The target is an ArsR/SmtB family transcription factor from an unclassified Ligilactobacillus.

Target sequence: MAKKKDYGEILPAFHREEKVLKALANRKRQYILTLLCHHRQGMTVGALTKQLGITQPAVSHHLQILRNAQLVTYRRKGLESEYYLTWDVPLRTLISDLQKVGRTK

Starting nanobody, numbered sequentially rather than by an antibody scheme: QVQLVESGGGVVQTGDSLMLSCTVSGHTSSIKYMGWFRQTPRKQREFVAAINTYFDTTIYGNSVKGRFTVSRDNAKNMVYLRMNSLKPEDTAVYFCAVSRDLPIDVFNSGEYDYWGQGTQVTVSS

Predicted starting complex, target first:
Amino acid sequence: MAKKKDYGEILPAFHREEKVLKALANRKRQYILTLLCHHRQGMTVGALTKQLGITQPAVSHHLQILRNAQLVTYRRKGLESEYYLTWDVPLRTLISDLQKVGRTK
Amino acid sequence: QVQLVESGGGVVQTGDSLMLSCTVSGHTSSIKYMGWFRQTPRKQREFVAAINTYFDTTIYGNSVKGRFTVSRDNAKNMVYLRMNSLKPEDTAVYFCAVSRDLPIDVFNSGEYDYWGQGTQVTVSS
């Protein structure tokens, strides 16, 4: 018989990670994160714009969503901002909780 | 393995239009970019245009922006380059290329995994 604790925590775990899940659920934001994985020193909005082939306001909007989810941040470099990963393991708590459910199989 | 075959090259006059085609075959499921480069004897390969297949956007080199259009037909596994308002400076061998991974620099020919044989475009004065 499954314990209430093993299943009763799943909904709160999804809620805690909702902002990250929403931020990751977009192909353009996935590409931005992939580019930043390869450019650990950071990339400007202009550089990201050239690589993705979308408008600069669209790139800035996606970066704000990623920043609000604490997946990226930026630093000033002259007149430009360089965006880089805020490297923590995203979804760590949710993944751990879901693994507990899978292990009861 | 991916194979690329270009066609549609030829000799045209300044101001003419031309459309190049590229047939893409083999293991195409992981392709992220499909595009075109060109090369003259005295220069390195120059980026012309590409399609991002993950969210369907296009990127153009500065020298062709506004004159050239890249497009694709997924049903036929074809990539096209429509070249309008051709100039003698557009004379080059045109290559179709694809990248399976997200290129670190989409403009860098070294980021592309598979290449066609090339087709000659010559624009007379």

All structures and binding changes described here are computational predictions, not experimental observations.

## Mutant 1: Y33H

What Y33H produces is tighter predicted binding. In the starting nanobody, Tyr33 of CDR1 hydrogen-bonds to the backbone of the target's Gln51, while the smaller histidine makes no lasting contact with the target. The contacts don't explain the gain, but they suggest that this hydrogen bond is dispensable. The mutant becomes the template, the best design so far and the base for further substitutions.

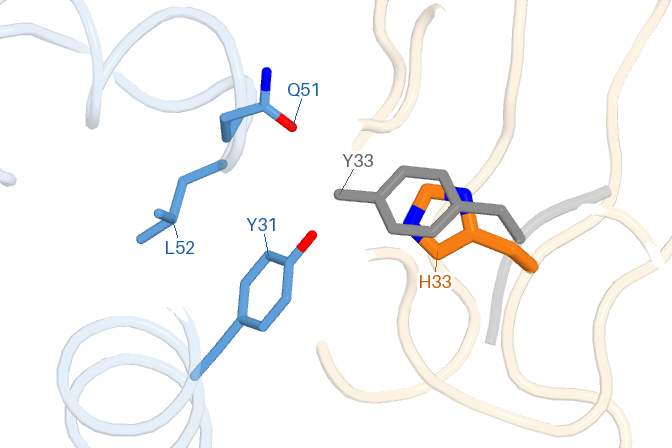
Y33H, with the old side chain in gray, the new one in orange, and the target's Tyr31, Gln51 and Leu52 in blue. Only one of the repeated predictions is pictured each time, with dashes for its possible hydrogen bonds; a bond that most other predictions lack is treated as absent in the text.

## Mutant 2: T57S

T57S amounts to a predicted improvement. At this CDR2 position, both threonine and serine hydrogen-bond to the backbone of the target's Leu52, but the packing shifts from the target's Ile54 to Gly53. Serine keeps the hydroxyl and drops a methyl group, which may let it sit more comfortably against the target backbone. Ser57 joins the template.

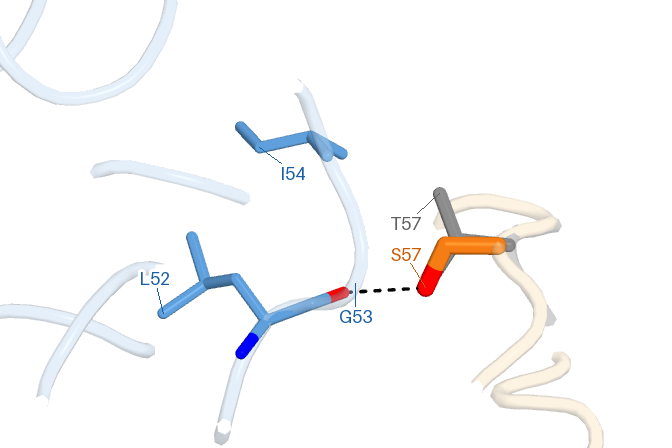
T57S beside the target's Leu52, Gly53 and Ile54.

## Mutant 3: S57G+F107E

Checked in silico, S57G+F107E looks like a downgrade. Gly57 loses serine's hydrogen bond and only grazes the target's Leu52 and Gly53. In CDR3, Phe107 rests against the target's Lys50, whereas Glu107 finds no stable partner despite its complementary charge.

Other contacts shift too: the binder's His33 gains a hydrogen bond to the target's Tyr31, for example, while its Ile59 and Ile104 lose packing. Either substitution could be responsible for the decline, and neither is kept.

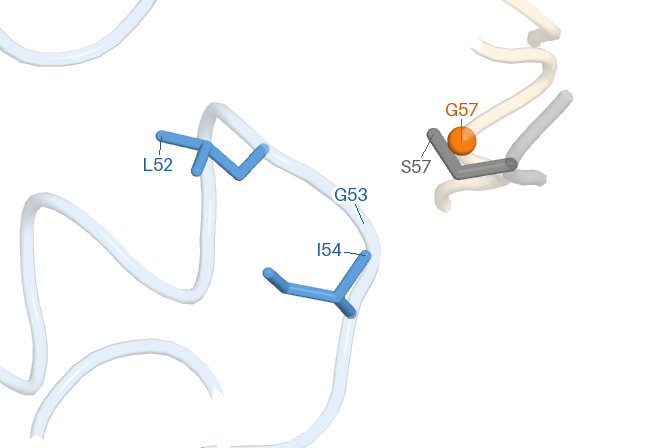
S57G with the target's Leu52, Gly53 and Ile54.

## Mutant 4: Y54V

With Y54V included, the binder is expected to fall far short of the template. Tyr54 in CDR2 lies against the target's Arg27, hydrogen-bonds to it through the binder backbone, and also hydrogen-bonds to the target's Gln30. With valine, no reliable bound arrangement emerges, so there are no new contacts to read. A short, nonpolar side chain probably cannot replace tyrosine's reach and hydrogen bonding. Tyr54 stays.

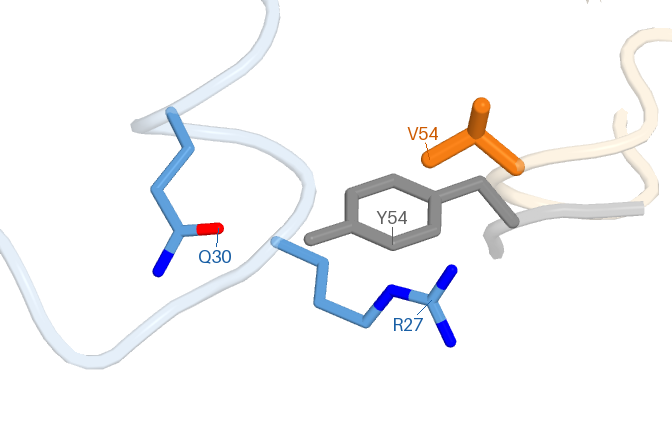
Y54V near the target's Arg27 and Gln30.

## Mutant 5: N52I

The N52I form is predicted to grip the target less tightly. Asn52 in CDR2 only brushes the target's Tyr31. Isoleucine packs against both Tyr31 and Leu52 of the target, and the binder's Ser57 gains a hydrogen bond to the target backbone at Gly53.

These added contacts don't account for a loss. Asparagine may instead help shape its own loop, as it often does in turns. The template keeps it.

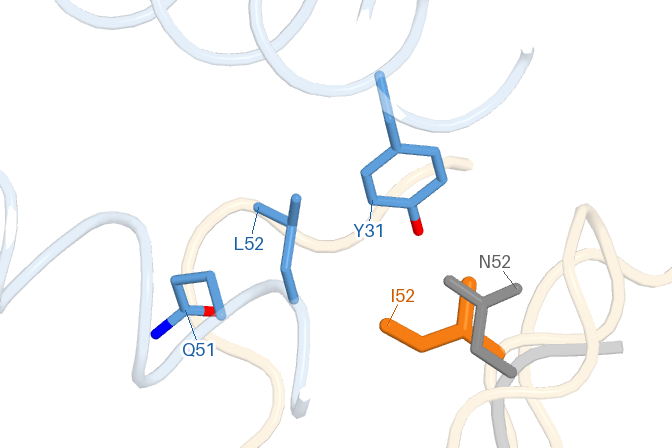
N52I among the target's Tyr31, Gln51 and Leu52.

## Mutant 6: I59F

I59F leaves the binder likely much looser than the template in the prediction. Ile59 in CDR2 sits against the target's Leu52 and Gly53, and phenylalanine extends that contact to Gln51. The binder's His33 gains a hydrogen bond to the target's Tyr31, but CDR3 loses the bonds from its Pro103 backbone to Tyr31 and from its Asp105 to Gln51. The bulkier ring may make room for itself at CDR3's expense, and it is not carried forward.

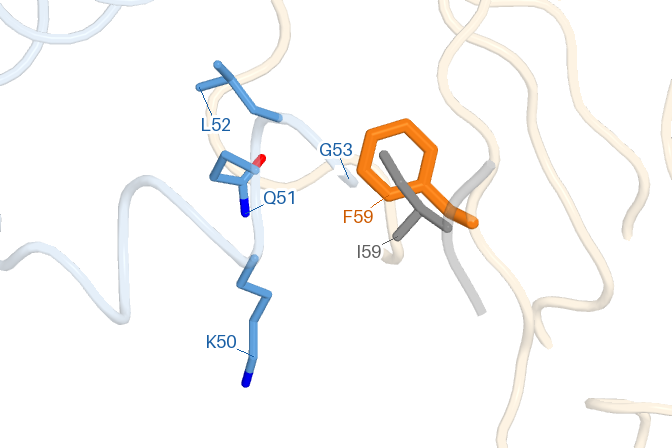
I59F alongside the target's Lys50, Gln51, Leu52 and Gly53.

## Mutant 7: T58L+I104D

T58L+I104D produces much weaker modelled binding. Position 58 in CDR2 skims the target's Gly53 as either threonine or leucine. In CDR3, Asp104 retains isoleucine's packing against the target's His38, adds a hydrogen bond to it, and makes a backbone hydrogen bond to neighboring His39.

The contacts alone would not suggest a loss. Pulling a charged aspartate partly out of water may cost more than those bonds repay, though this mutant cannot separate the two substitutions. The template is unchanged.

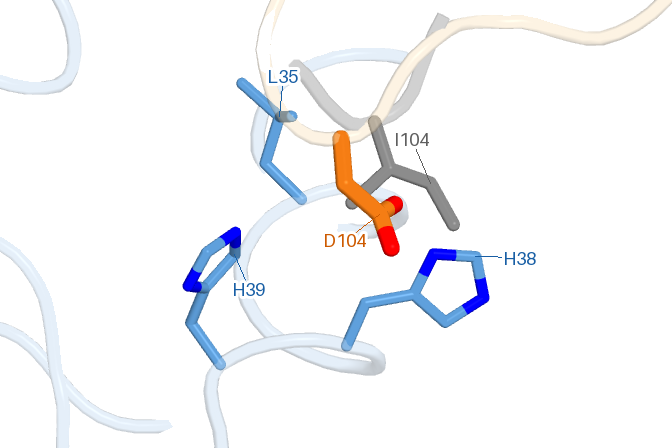
I104D next to the target's Leu35, His38 and His39.

## Mutant 8: L102V+N108I

The computed verdict on L102V+N108I is an improvement. Leu102 in CDR3 contacts only the target's Tyr31, whereas valine nestles against Tyr31, Thr34 and Leu35 and forms a backbone hydrogen bond to His38. The shorter side chain may let the loop settle closer to this target helix. The binder also gains hydrogen bonds from its His33 to Tyr31 and from its Ile104 backbone to His39, while its Pro103 bond to Tyr31 and its Ile59 contact with Gly53 disappear.

Binder position 108 has no persistent target contact before or after. That makes Val102 the easier explanation, but an indirect contribution from Ile108 remains possible. Both enter the template.

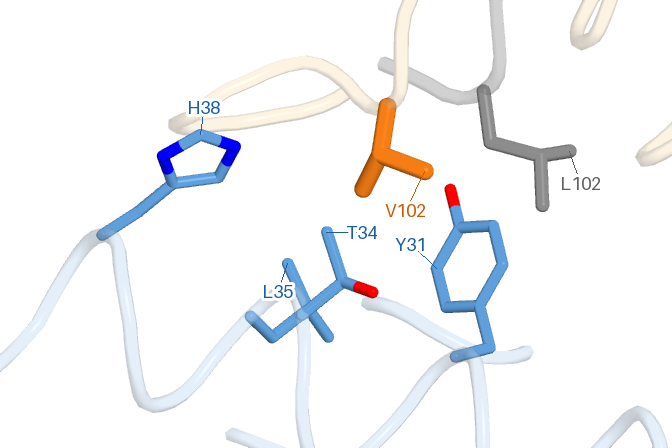
L102V facing the target's Tyr31, Thr34, Leu35 and His38.

## Mutant 9: V102Y

In silico, V102Y looks like a step down. Tyrosine still touches the target's Tyr31 but gives up valine's contacts with Thr34, Leu35 and His38. The binder's Ile104 trades its backbone hydrogen bond to the target's His39 for packing. Tyrosine thus behaves much as leucine does, supporting the idea that a compact side chain fits this helix better. Val102 remains.

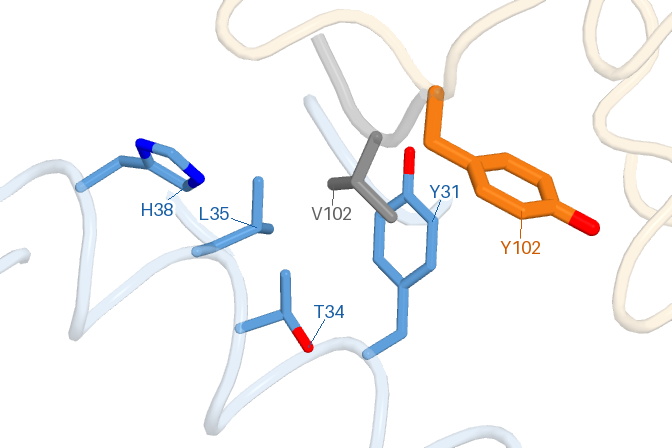
V102Y with the target's Tyr31, Thr34, Leu35 and His38.

## Mutant 10: N52S

A binder carrying N52S is predicted to underperform the template by a wide margin. Although Asn52 makes only glancing contact with the target's Tyr31, the serine mutant cannot be placed on the target with confidence. Both a hydrophobic replacement and a smaller polar one fare worse, hinting that asparagine's particular geometry supports CDR2. Asn52 is retained.

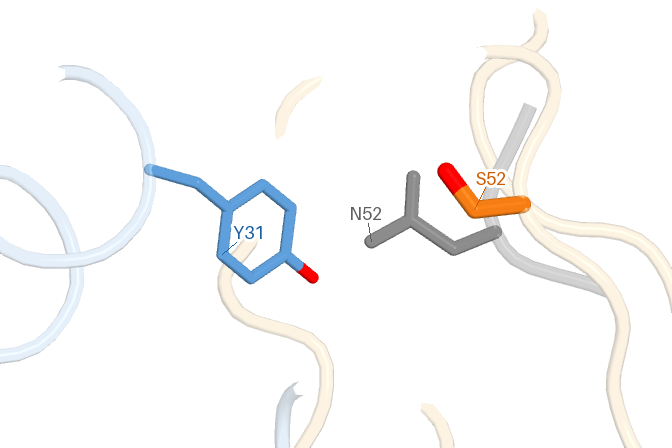
N52S laid onto the template's pose, near the target's Tyr31.

## Mutant 11: Y54Q+I104Q

The Y54Q+I104Q form has a far weaker predicted grip. In the template, Tyr54 engages the target's Arg27 and Gln30, while Ile104 engages His38 and His39. The double mutant yields no trustworthy complex. Flexible, polar glutamines may be poor stand-ins for these packing surfaces, but the share of each substitution is unknown. Both are dropped.

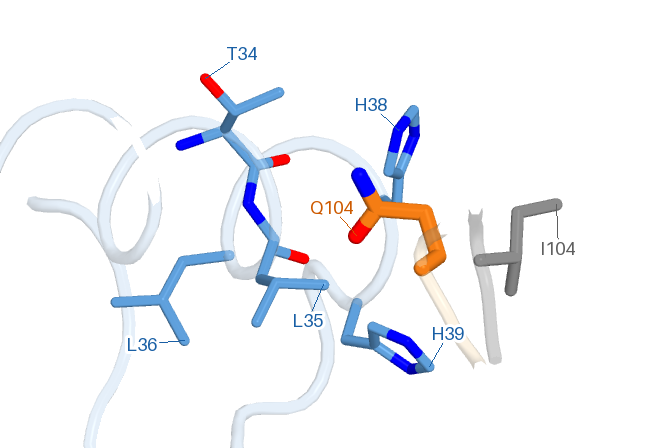
I104Q overlaid on the template's pose, with the target's Thr34, Leu35, Leu36, His38 and His39.

## Mutant 12: I104D

On its own, I104D is computed to leave the binder far looser than the template. Ile104 leans on the target's His38 and makes a backbone hydrogen bond to His39, but with aspartate the binding mode is unresolved. Here the substitution is isolated, and it is enough to cause a large loss on this template. The site seems to prefer a nonpolar surface to a carboxylate, and Ile104 stays.

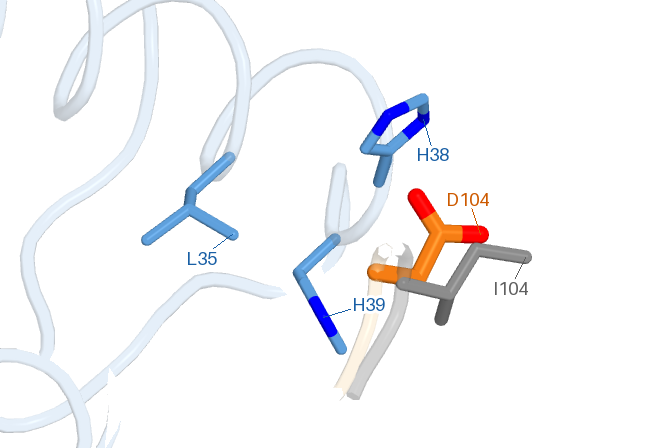
I104D placed on the template's pose, beside the target's Leu35, His38 and His39.

## Mutant 13: S57M

What S57M brings is a steep drop in predicted binding. Ser57 hydrogen-bonds to the backbone of the target's Leu52 and sits against Gly53, while the methionine mutant finds no convincing placement. Methionine is longer and has no hydroxyl, so it plausibly crowds this target segment while removing a polar anchor. The template keeps serine.

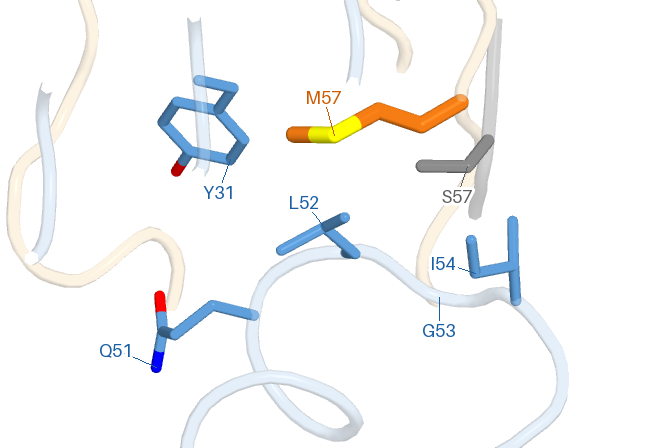
S57M near the target's Tyr31, Gln51, Leu52, Gly53 and Ile54.

## Mutant 14: F55I+T58L

F55I+T58L adds up to a predicted gain. Phe55 in CDR2 contacts the target's Arg27, Lys28, Tyr31, Leu52 and Ile54, and isoleucine keeps all but Ile54. An aromatic ring appears unnecessary on this patch, where the hydrocarbon stems of arginine and lysine can also offer nonpolar surface. The binder's Asn52 now packs against the target's Tyr31.

Leu58, like threonine, hardly meets the target's Gly53. The contacts don't settle which substitution drives the gain, and both join the template.

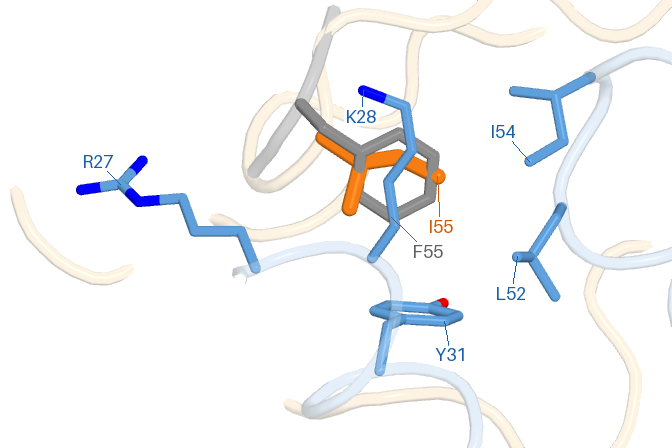
F55I amid the target's Arg27, Lys28, Tyr31, Leu52 and Ile54.

## Mutant 15: N52S+Y54R

When modelled, N52S+Y54R looks like a major downgrade. The template's Asn52 and Tyr54 both rest on the target's Tyr31, and Tyr54 also holds Arg27 and Gln30. No dependable bound structure emerges for the mutant. Arg54 might be repelled by the target's Arg27, but N52S alone is already very costly on an earlier template, so arginine cannot be singled out. Neither is adopted.

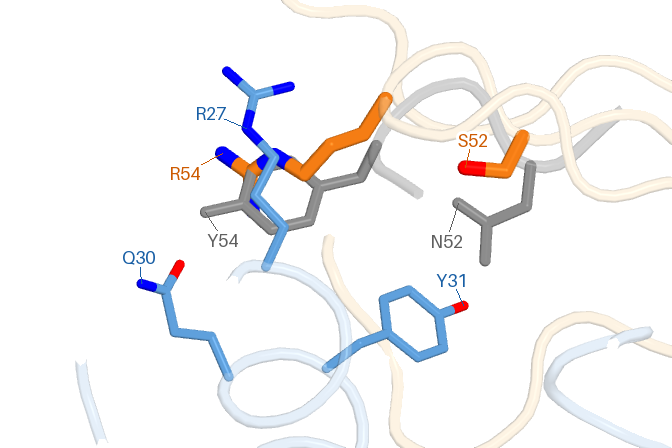
N52S+Y54R superimposed on the template's pose, with the target's Arg27, Gln30 and Tyr31.

## Mutant 16: S57Y

With S57Y in place, the binder is expected to trail the template badly. Ser57 hydrogen-bonds to the backbone of the target's Leu52, while the tyrosine mutant's position on the target is uncertain. Tyrosine has a hydroxyl too, but carries it at the far end of a large ring. As with methionine, limited room is a likely explanation, and Ser57 remains.

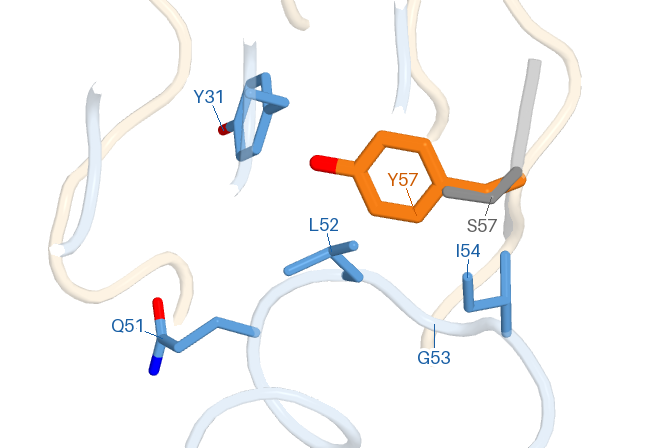
S57Y laid over the template's pose, with the target's Tyr31, Gln51, Leu52, Gly53 and Ile54.

## Mutant 17: L58S+F107L

The L58S+F107L form is predicted to hold the target far less tightly. Ser58, like leucine, stays at the fringe of the target's Gly53, while Leu107 loses phenylalanine's contact with the target's Lys50. The binder's Val102 also loses its packing against Leu35 and its backbone hydrogen bond to His38 on the target helix. The Phe107 ring may help seat CDR3 as a whole, although an effect of L58S cannot be excluded. Neither substitution is kept.

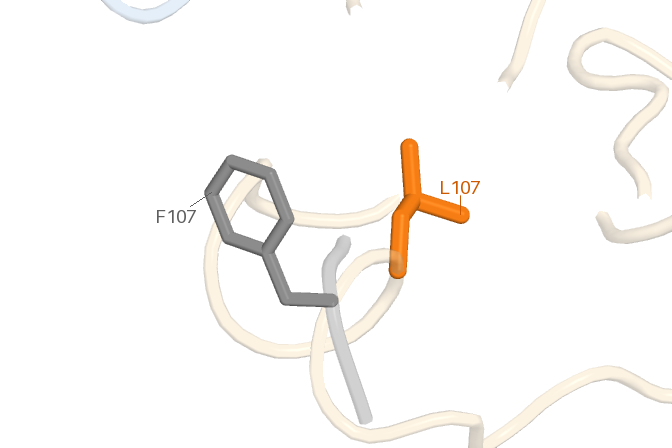
F107L with the template laid onto the mutant's pose, and no target residue close enough to draw.

## What this target wants

The best design overall is mutant 14, which carries Y33H+F55I+T57S+T58L+L102V+N108I. It is predicted to bind far better than the starting nanobody, with a confidently modelled interface.

Final sequence: QVQLVESGGGVVQTGDSLMLSCTVSGHTSSIKHMGWFRQTPRKQREFVAAINTYIDSLIYGNSVKGRFTVSRDNAKNMVYLRMNSLKPEDTAVYFCAVSRDVPIDVFISGEYDYWGQGTQVTVSS

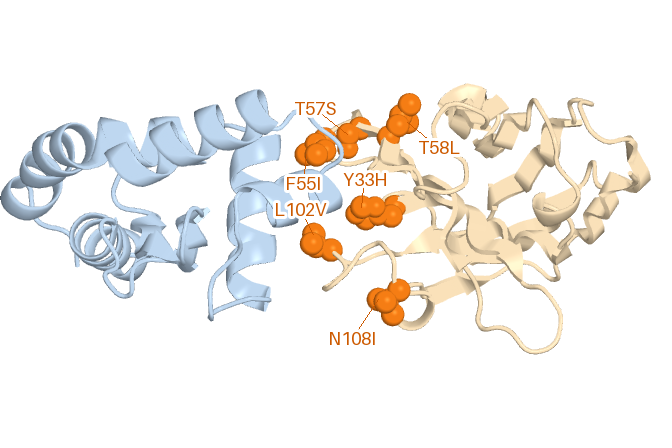
The final complex, with the target in pale blue, the binder in pale orange, and side chains that differ from the start as orange spheres.

The predictions favor a binder that covers the target's helical face from Arg27 to His38, along with the segment around Gln51 and Leu52. The target's Tyr31 is the hub, accepting packing from the binder's Asn52, Tyr54, Ile55 and Val102 and hydrogen-bonding with its His33.

In CDR2, they favor asparagine at 52, tyrosine at 54 to engage the target's Arg27 and Gln30, branched aliphatic side chains at 55 and 59, and a small serine at 57 to bond with the target backbone. In CDR3, they favor compact valine at 102, nonpolar isoleucine at 104 against the target's His38, and phenylalanine at 107 against its Lys50. The support for Ile55 and Phe107, as for the peripheral Leu58 and Ile108, comes only from paired substitutions. The binder's Asp105 and Val106 hydrogen-bond to the target's Gln51, but are never varied.

The predictions disfavor extra bulk at binder positions 57, 59 and 102, aspartate at 104, and the tested replacements of Asn52 and Tyr54. Added contacts alone are a poor guide: on this surface, the predictions tend to favor modest side chains that fit together around a preserved Tyr54.